Q: The target is a YdhG-like domain-containing protein: MAAPKTRPTNQDVTAFLDGVEPPRRRVEGHALRALMERVTQQPGVMWGPTMVGFGSTLYTNTLGTHTWFDVGFSPRKPAMTIYGVHNGYEPVNPLLTQLGPHTTGKSCLYVNRLEDIDLDVLERLISDAWKSVNG

The starting minibinder is: SKEEELAEAFRNKLAQLAREILSEIENIVAEEIDELGEKYGEKTKKRLQRIANREFQQISGEIMDELDDLVDYLDKQGFFSEENLQQ

Predicted complex (target, then binder):
Amino acid sequence: MAAPKTRPTNQDVTAFLDGVEPPRRRVEGHALRALMERVTQQPGVMWGPTMVGFGSTLYTNTLGTHTWFDVGFSPRKPAMTIYGVHNGYEPVNPLLTQLGPHTTGKSCLYVNRLEDIDLDVLERLISDAWKSVNG
Amino acid sequence: SKEEELAEAFRNKLAQLAREILSEIENIVAEEIDELGEKYGEKTKKRLQRIANREFQQISGEIMDELDDLVDYLDKQGFFSEENLQQ
């Protein structure tokens, strides 16, 4: 049950994104990679088979000290999953009301179509999250 | 196609159910963290919240990967094939 922790891999991010289906999600993946690279000034790195992460921070649990990316995304057929931008344990960033169609869990943000949201607002959400960890 | 529509409908349903289950689990964890924060202080609360946030990002990703693999496998086996179902 306690699966190994997801870790950064040497898998080529461009090759991963080029293989994403459907083509709309592939285009969205490349766009989101570019957006996050611009905001974070970090290269995207594969974490596990399907997550593209930016930056990293240490955290400790009962199994030891681990790393996790600070912001990231995973292009999935049902939705683009965006990590590190929404934290349901904190007061909601009011920019979410300006983003456009989305849903949230406590730990992530789900967007069906990037063309339906305001990418400038998303960029500001990413920037806020990045600064909260790295600023 | 009809086959793609059926597979995608199934995928969406599984993803939505998984998100709902994960949300309920995270709510329970959040309540426990709040109680521990009352007992051990705000620094402990914030630390536990960051741990939980990161752990659930990993668990969520792993679960969604498995569900995608299941749907892809069924699709490749012709489970949703209109041609198969019409025979």

A: All structures and binding outcomes here come from computed models of the complex, not from measurements.

Q: Binder Asn12 grazes target Pro78, while binder Gln57 packs against target Trp68, Tyr83 and Ser107, hydrogen-bonding to Trp68 and Ser107. Is weaker binding expected with p.Asn12Asp and p.Gln57Arg?

A: Yes, far weaker binding is predicted. No reliable bound arrangement emerges, so contacts cannot explain it. Arginine's charge may suit that aromatic patch poorly.

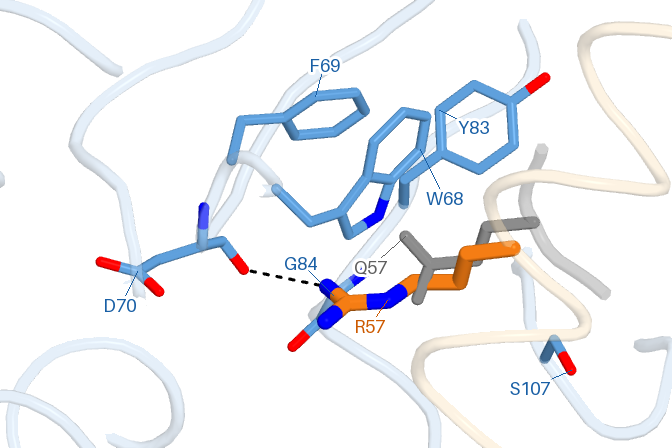
The p.Gln57Arg replacement, old side chain gray and new orange, with target Trp68, Tyr83 and Ser107 in blue. The close-ups each come from a single predicted structure, whose polar contacts are dashed; the text goes by what most predictions agree on, which may be fewer bonds.

Q: Binder Glu26 hydrogen-bonds to target Ser107; binder Glu55 bonds to target Lys5, Tyr59 and Asn61. Do p.Glu26Ala and p.Glu55Ala make a stronger predicted partner than the parent sequence?

A: No, a weaker one is predicted. Binder Ala26 still touches target Lys106, but Ala55 has no steady contact. Losing the polar bonds probably accounts for it.

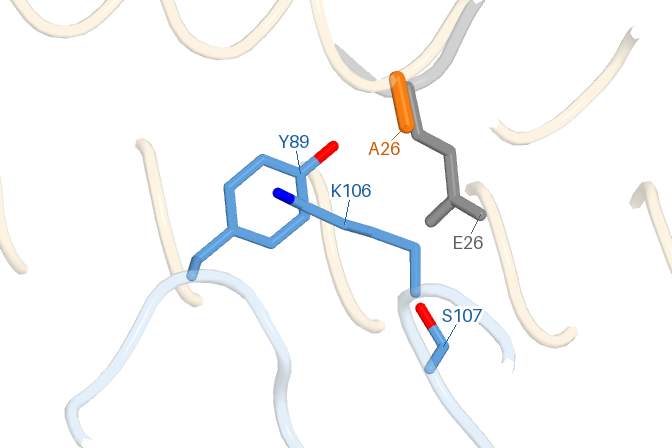
The p.Glu26Ala replacement beside target Lys106 and Ser107.

Q: Binder Glu62 hydrogen-bonds to target Thr6. With p.Glu62Leu, plus p.Gln57His at the aromatic patch, is modelled binding tighter or looser?

A: Much looser, by prediction, with no dependable placement to inspect. A rigid histidine ring may fit worse than flexible glutamine.

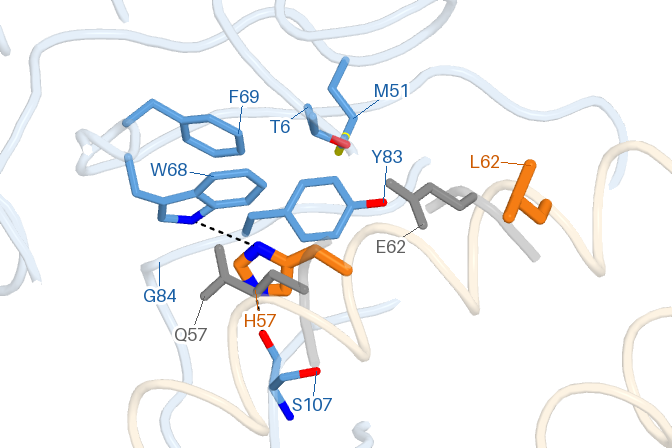
Replacements p.Gln57His and p.Glu62Leu with target Thr6, Trp68 and Tyr83.

Q: Binder Arg19 rests on target Tyr110; binder Asn53 touches target Tyr89 and hydrogen-bonds to Ser107. Might p.Arg19Ala with p.Asn53Lys be expected to bind more poorly?

A: No, similar binding is expected. Binder Ala19 loses its contact, while Lys53 reaches target Asn87 and keeps the backbone bond to Ser107. Neither original side chain seems essential.

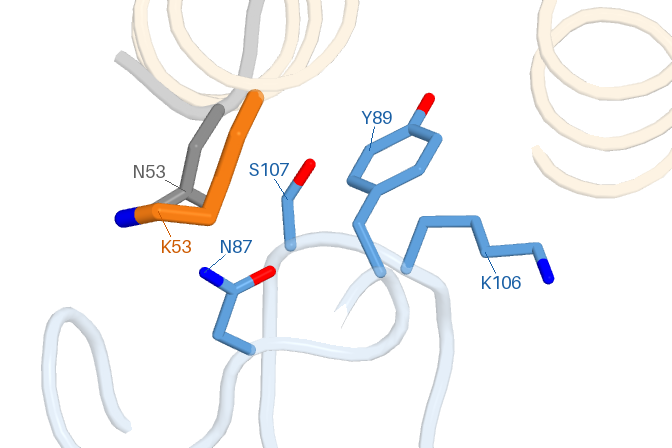
The p.Asn53Lys replacement near target Asn87, Tyr89 and Ser107.

Q: Binder Arg11 touches target Pro78 and the like-charged Lys77. Does p.Arg11Gln, with p.Arg19Ser beside target Tyr110, make a stronger predicted partner?

A: No, an equivalent one is predicted. Binder Gln11 keeps touching target Lys77, while binder Ser19 only skims target Tyr110. Reduced repulsion may offset lost packing.

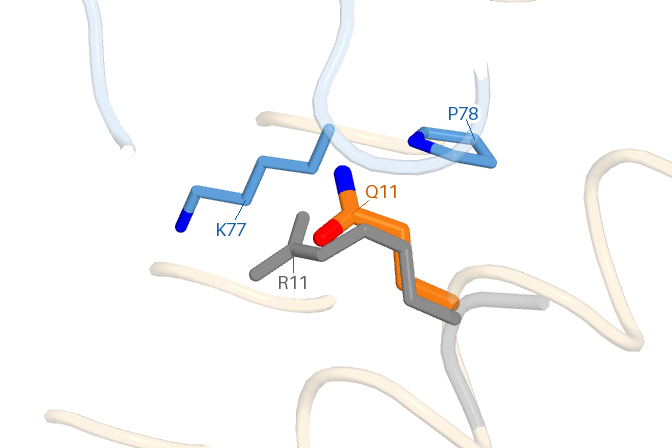
The p.Arg11Gln replacement beside target Lys77 and Pro78.

Q: Binder Asn12 still grazes target Pro78, and binder Gln57 occupies the aromatic patch. Is weaker binding expected from p.Asn12Ile and p.Gln57Met?

A: No, comparable binding is predicted. Isoleucine packs against target Pro78, and methionine keeps glutamine's packing partners without its hydrogen bonds. A neutral, flexible chain may suffice, although isoleucine could be compensating.

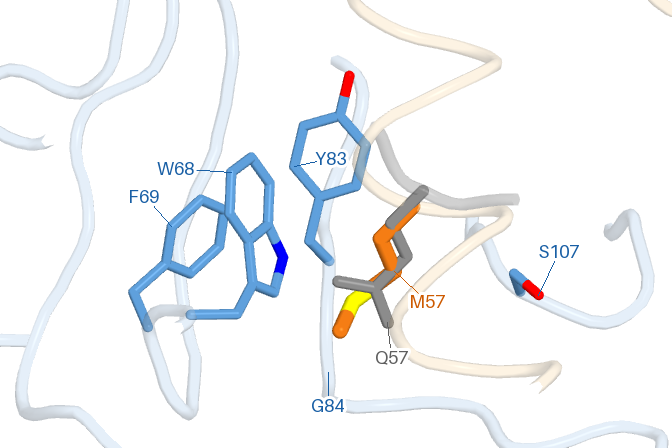
The p.Gln57Met replacement among target Trp68, Tyr83 and Ser107.

Q: Binder Arg54 lies against target Tyr59 and Trp68, and binder Arg19 against target Tyr110. Do p.Arg19Lys and p.Arg54Ile tighten or loosen modelled binding?

A: They tighten predicted binding, and this variant becomes the parent sequence. Both positions keep their partners, and binder Glu8 gains a salt bridge to target Lys77, though binder Glu55 loses one to target Lys5. Compact, nonpolar isoleucine plausibly suits the two rings, but its effect is not isolated.

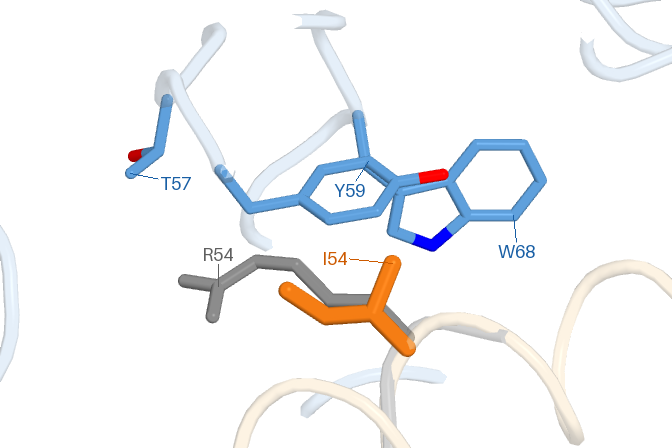
The p.Arg54Ile replacement against target Tyr59 and Trp68.

Q: Binder Ala30 touches target Tyr89 and Lys106, and binder Phe56 grazes target Ser107. Binder Gln57 and Gln58 hydrogen-bond to target Trp68 and Tyr59, respectively. Might p.Ala30Ile, p.Phe56Thr, p.Gln57Leu and p.Gln58Ile impair predicted binding?

A: Yes, far poorer binding is expected. Much of the packing persists, and binder Thr56 bonds to target Tyr89, but both glutamines' hydrogen bonds disappear. Branched hydrophobic chains may fit their sites badly.

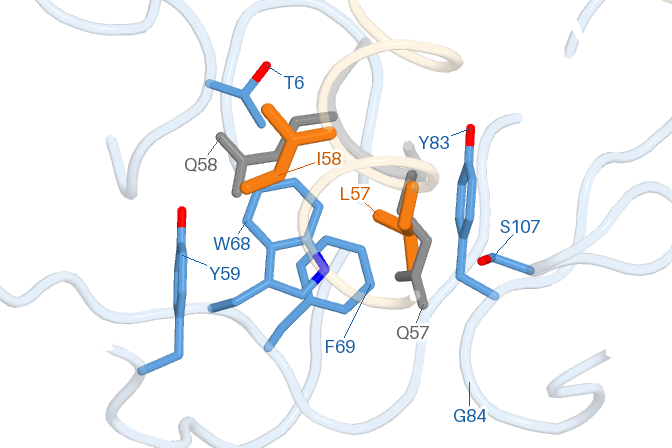
Replacements p.Gln57Leu and p.Gln58Ile with target Tyr59, Trp68 and Tyr83.

Q: Binder Gln58 also touches target Trp68, and binder Met64 meets target Arg76. Is weaker binding expected from p.Gln58Val and p.Met64Tyr?

A: Yes, weaker binding is predicted. Tyrosine adds packing and a hydrogen bond to target Tyr110, while valine keeps target Trp68 but loses Tyr59. Removing glutamine may outweigh the added contacts.

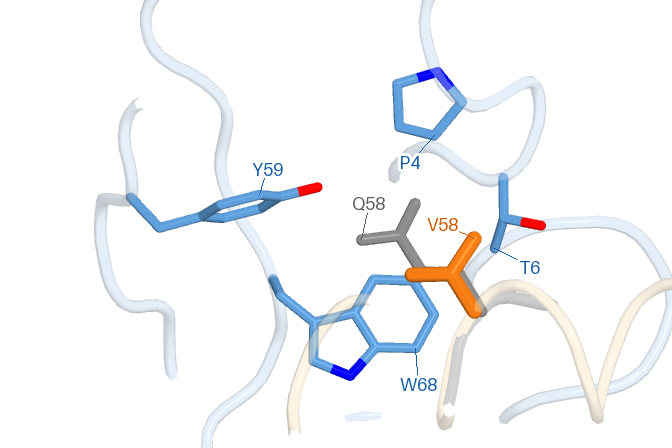
The p.Gln58Val replacement near target Tyr59 and Trp68.

Q: Binder Lys19 touches target Tyr110. Binder Glu55, Glu62 and Asp65 hydrogen-bond to target Asn61, Thr6 and Thr50, respectively, the aspartate also pairing with target Arg76. Do p.Lys19Glu, p.Glu55Met, p.Glu62Arg and p.Asp65Asn make a stronger predicted partner?

A: No, a far weaker one is predicted. Contacts with target Tyr110 and Thr50 survive, but the bonds to Asn61, Thr6 and Arg76 vanish. Stripping negative charge near target Lys5 and Arg76 probably hurts.

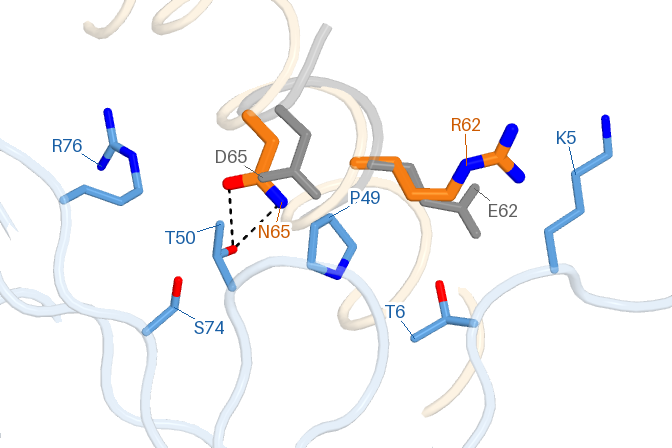
Replacements p.Asp65Asn and p.Glu62Arg with target Thr6, Thr50 and Arg76.

Q: Binder Arg50 hydrogen-bonds to target Leu58's backbone, and binder Gln57 to target Trp68. Is predicted binding tighter or looser with p.Arg50Ile and p.Gln57Val?

A: Looser, as modelled. Both bonds go, and valine touches target Met51, Trp68 and Tyr83 but no longer Ser107. The shorter chains may lack the necessary reach.

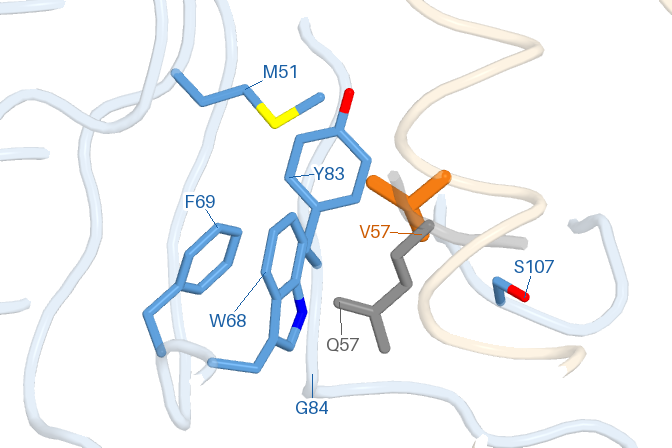
The p.Gln57Val replacement among target Met51, Trp68 and Tyr83.

Q: Binder Phe56 skims target Ser107; binder Gln58 contacts target Tyr59 and Trp68. Might p.Phe56Val with p.Gln58Leu be expected to bind more poorly?

A: Yes, much poorer binding is expected. Valine packs against target Ser107 and leucine against target Pro4, Thr6 and Trp68, yet binder Glu26 loses its bond to target Ser107. Branching at 58 may again fit badly, or removing phenylalanine may unsettle the binder's helices.

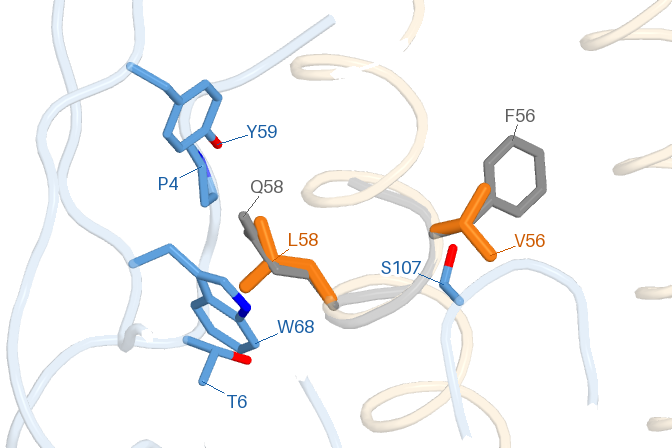
Replacements p.Gln58Leu and p.Phe56Val with target Thr6, Trp68 and Ser107.

Q: Binder Glu26 and Asn53 bond to target Ser107, while binder Gln49 and Gln58 contact target Tyr89 and Tyr59, respectively. Is weaker binding expected from p.Glu26Arg, p.Gln49Met, p.Asn53Leu and p.Gln58Ile?

A: Yes, far weaker binding is predicted. The binder's placement is too uncertain to read contacts from, though arginine beside target Lys106 could be repulsive.

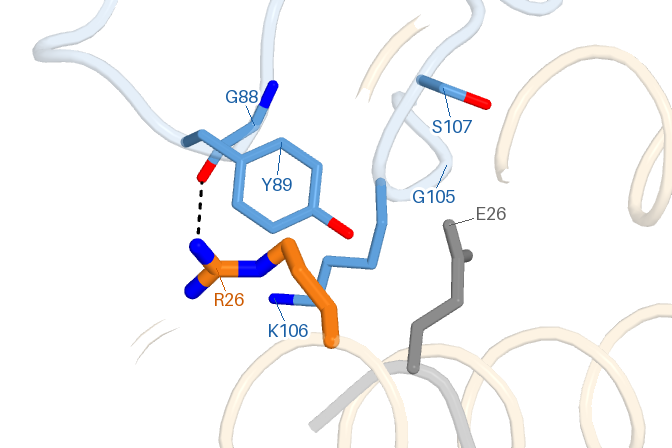
The p.Glu26Arg replacement beside target Lys106 and Ser107.

Q: Binder Asn12 grazes target Pro78, binder Asn53 meets target Tyr89 and Ser107, and binder Gly61 and Met64 contact target Arg76. Do p.Asn12Ser, p.Asn53His, p.Gly61Ala and p.Met64Phe make a stronger predicted partner?

A: Yes, a stronger one is predicted, and it becomes the parent sequence. Histidine adds target Asn87 and a bond to Lys106's backbone, alanine adds target Met51, and phenylalanine adds target Tyr110. Serine stays marginal. Fuller packing probably helps, though no single replacement can take the credit. Binder Gln58 loses its bond to target Tyr59, so that bond seems dispensable.

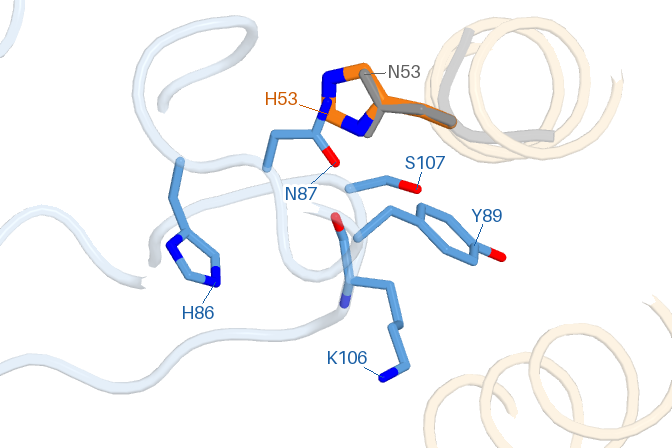
The p.Asn53His replacement near target Asn87, Tyr89 and Lys106.

Q: Binder Ile28 has no steady target contact, and Ser60 just brushes target Tyr83. Do p.Ile28Leu and p.Ser60Ala tighten or loosen modelled binding?

A: They tighten predicted binding, making this variant the parent sequence. Leucine still lacks a steady contact and alanine only brushes target Cys108 and Tyr110, so contacts don't explain the gain. Both replacements favor helices, which might steady the binder.

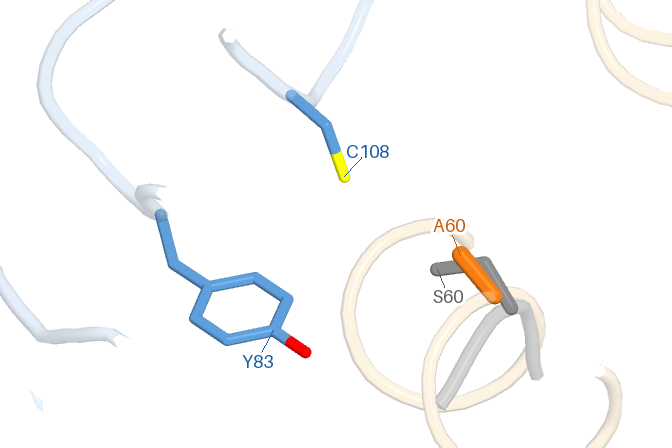
The p.Ser60Ala replacement near target Tyr83 and Cys108.

Q: Binder Lys19 now bonds to target Thr103 besides touching Tyr110; binder Ile54 rests on target Tyr59 and Trp68. Might p.Lys19Leu with p.Ile54Trp be expected to bind more poorly?

A: Yes, far poorer binding is expected. Tryptophan adds target Thr57, but the bonds to target Thr103 and Leu58 disappear. Since earlier variants tolerate small residues at binder position 19, crowding by tryptophan is a plausible cause.

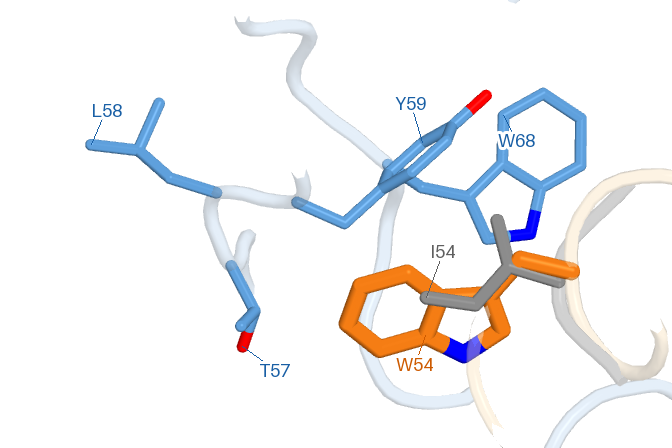
The p.Ile54Trp replacement against target Thr57, Tyr59 and Trp68.

Q: Binder Glu8 forms a salt bridge with target Lys77, and binder Asn27 grazes target Lys106. Is weaker binding expected from p.Glu8His and p.Asn27His?

A: Yes, weaker binding is predicted. Binder His8 makes no lasting contact and His27 remains marginal, suggesting that the lost salt bridge matters.

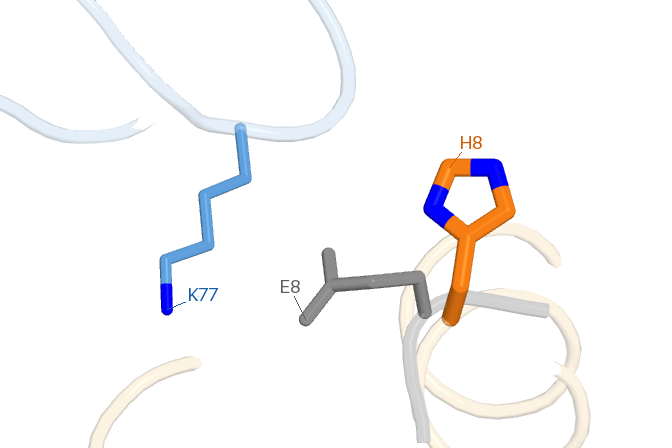
The p.Glu8His replacement near target Lys77.

Q: Which design is best overall?

A: The one carrying p.Asn12Ser, p.Arg19Lys, p.Ile28Leu, p.Asn53His, p.Arg54Ile, p.Ser60Ala, p.Gly61Ala and p.Met64Phe. Its interface is confidently modelled, and it is predicted to bind far better than the start.

Its sequence is: SKEEELAEAFRSKLAQLAKEILSEIENLVAEEIDELGEKYGEKTKKRLQRIAHIEFQQIAAEIFDELDDLVDYLDKQGFFSEENLQQ

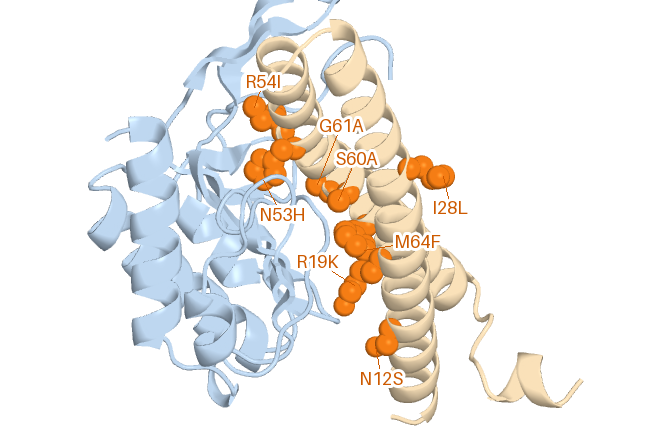
The final complex, target pale blue and binder pale orange, with changed side chains as orange spheres.

Q: What does this target want from a binder?

A: The predictions favor close packing along the binder's second helix: histidine at 53 by target Tyr89, a compact hydrophobe at 54 on target Tyr59 and Trp68, alanines at 60 and 61, and phenylalanine at 64 across target Arg76 and Tyr110. They prefer neutral, unbranched glutamine or methionine at 57, and glutamine at 58.

Around this core, they favor acidic binder residues: 8 near target Lys77, 26 near target Lys106 and Ser107, 55 near target Asn61, and 65 and 68 near target Arg76.

They disfavor removing acids from that rim, branching at 57 or 58, arginine or histidine at 57, tryptophan at 54, and shrinking binder Phe56. Because every variant combines replacements, each single-position preference remains an inference.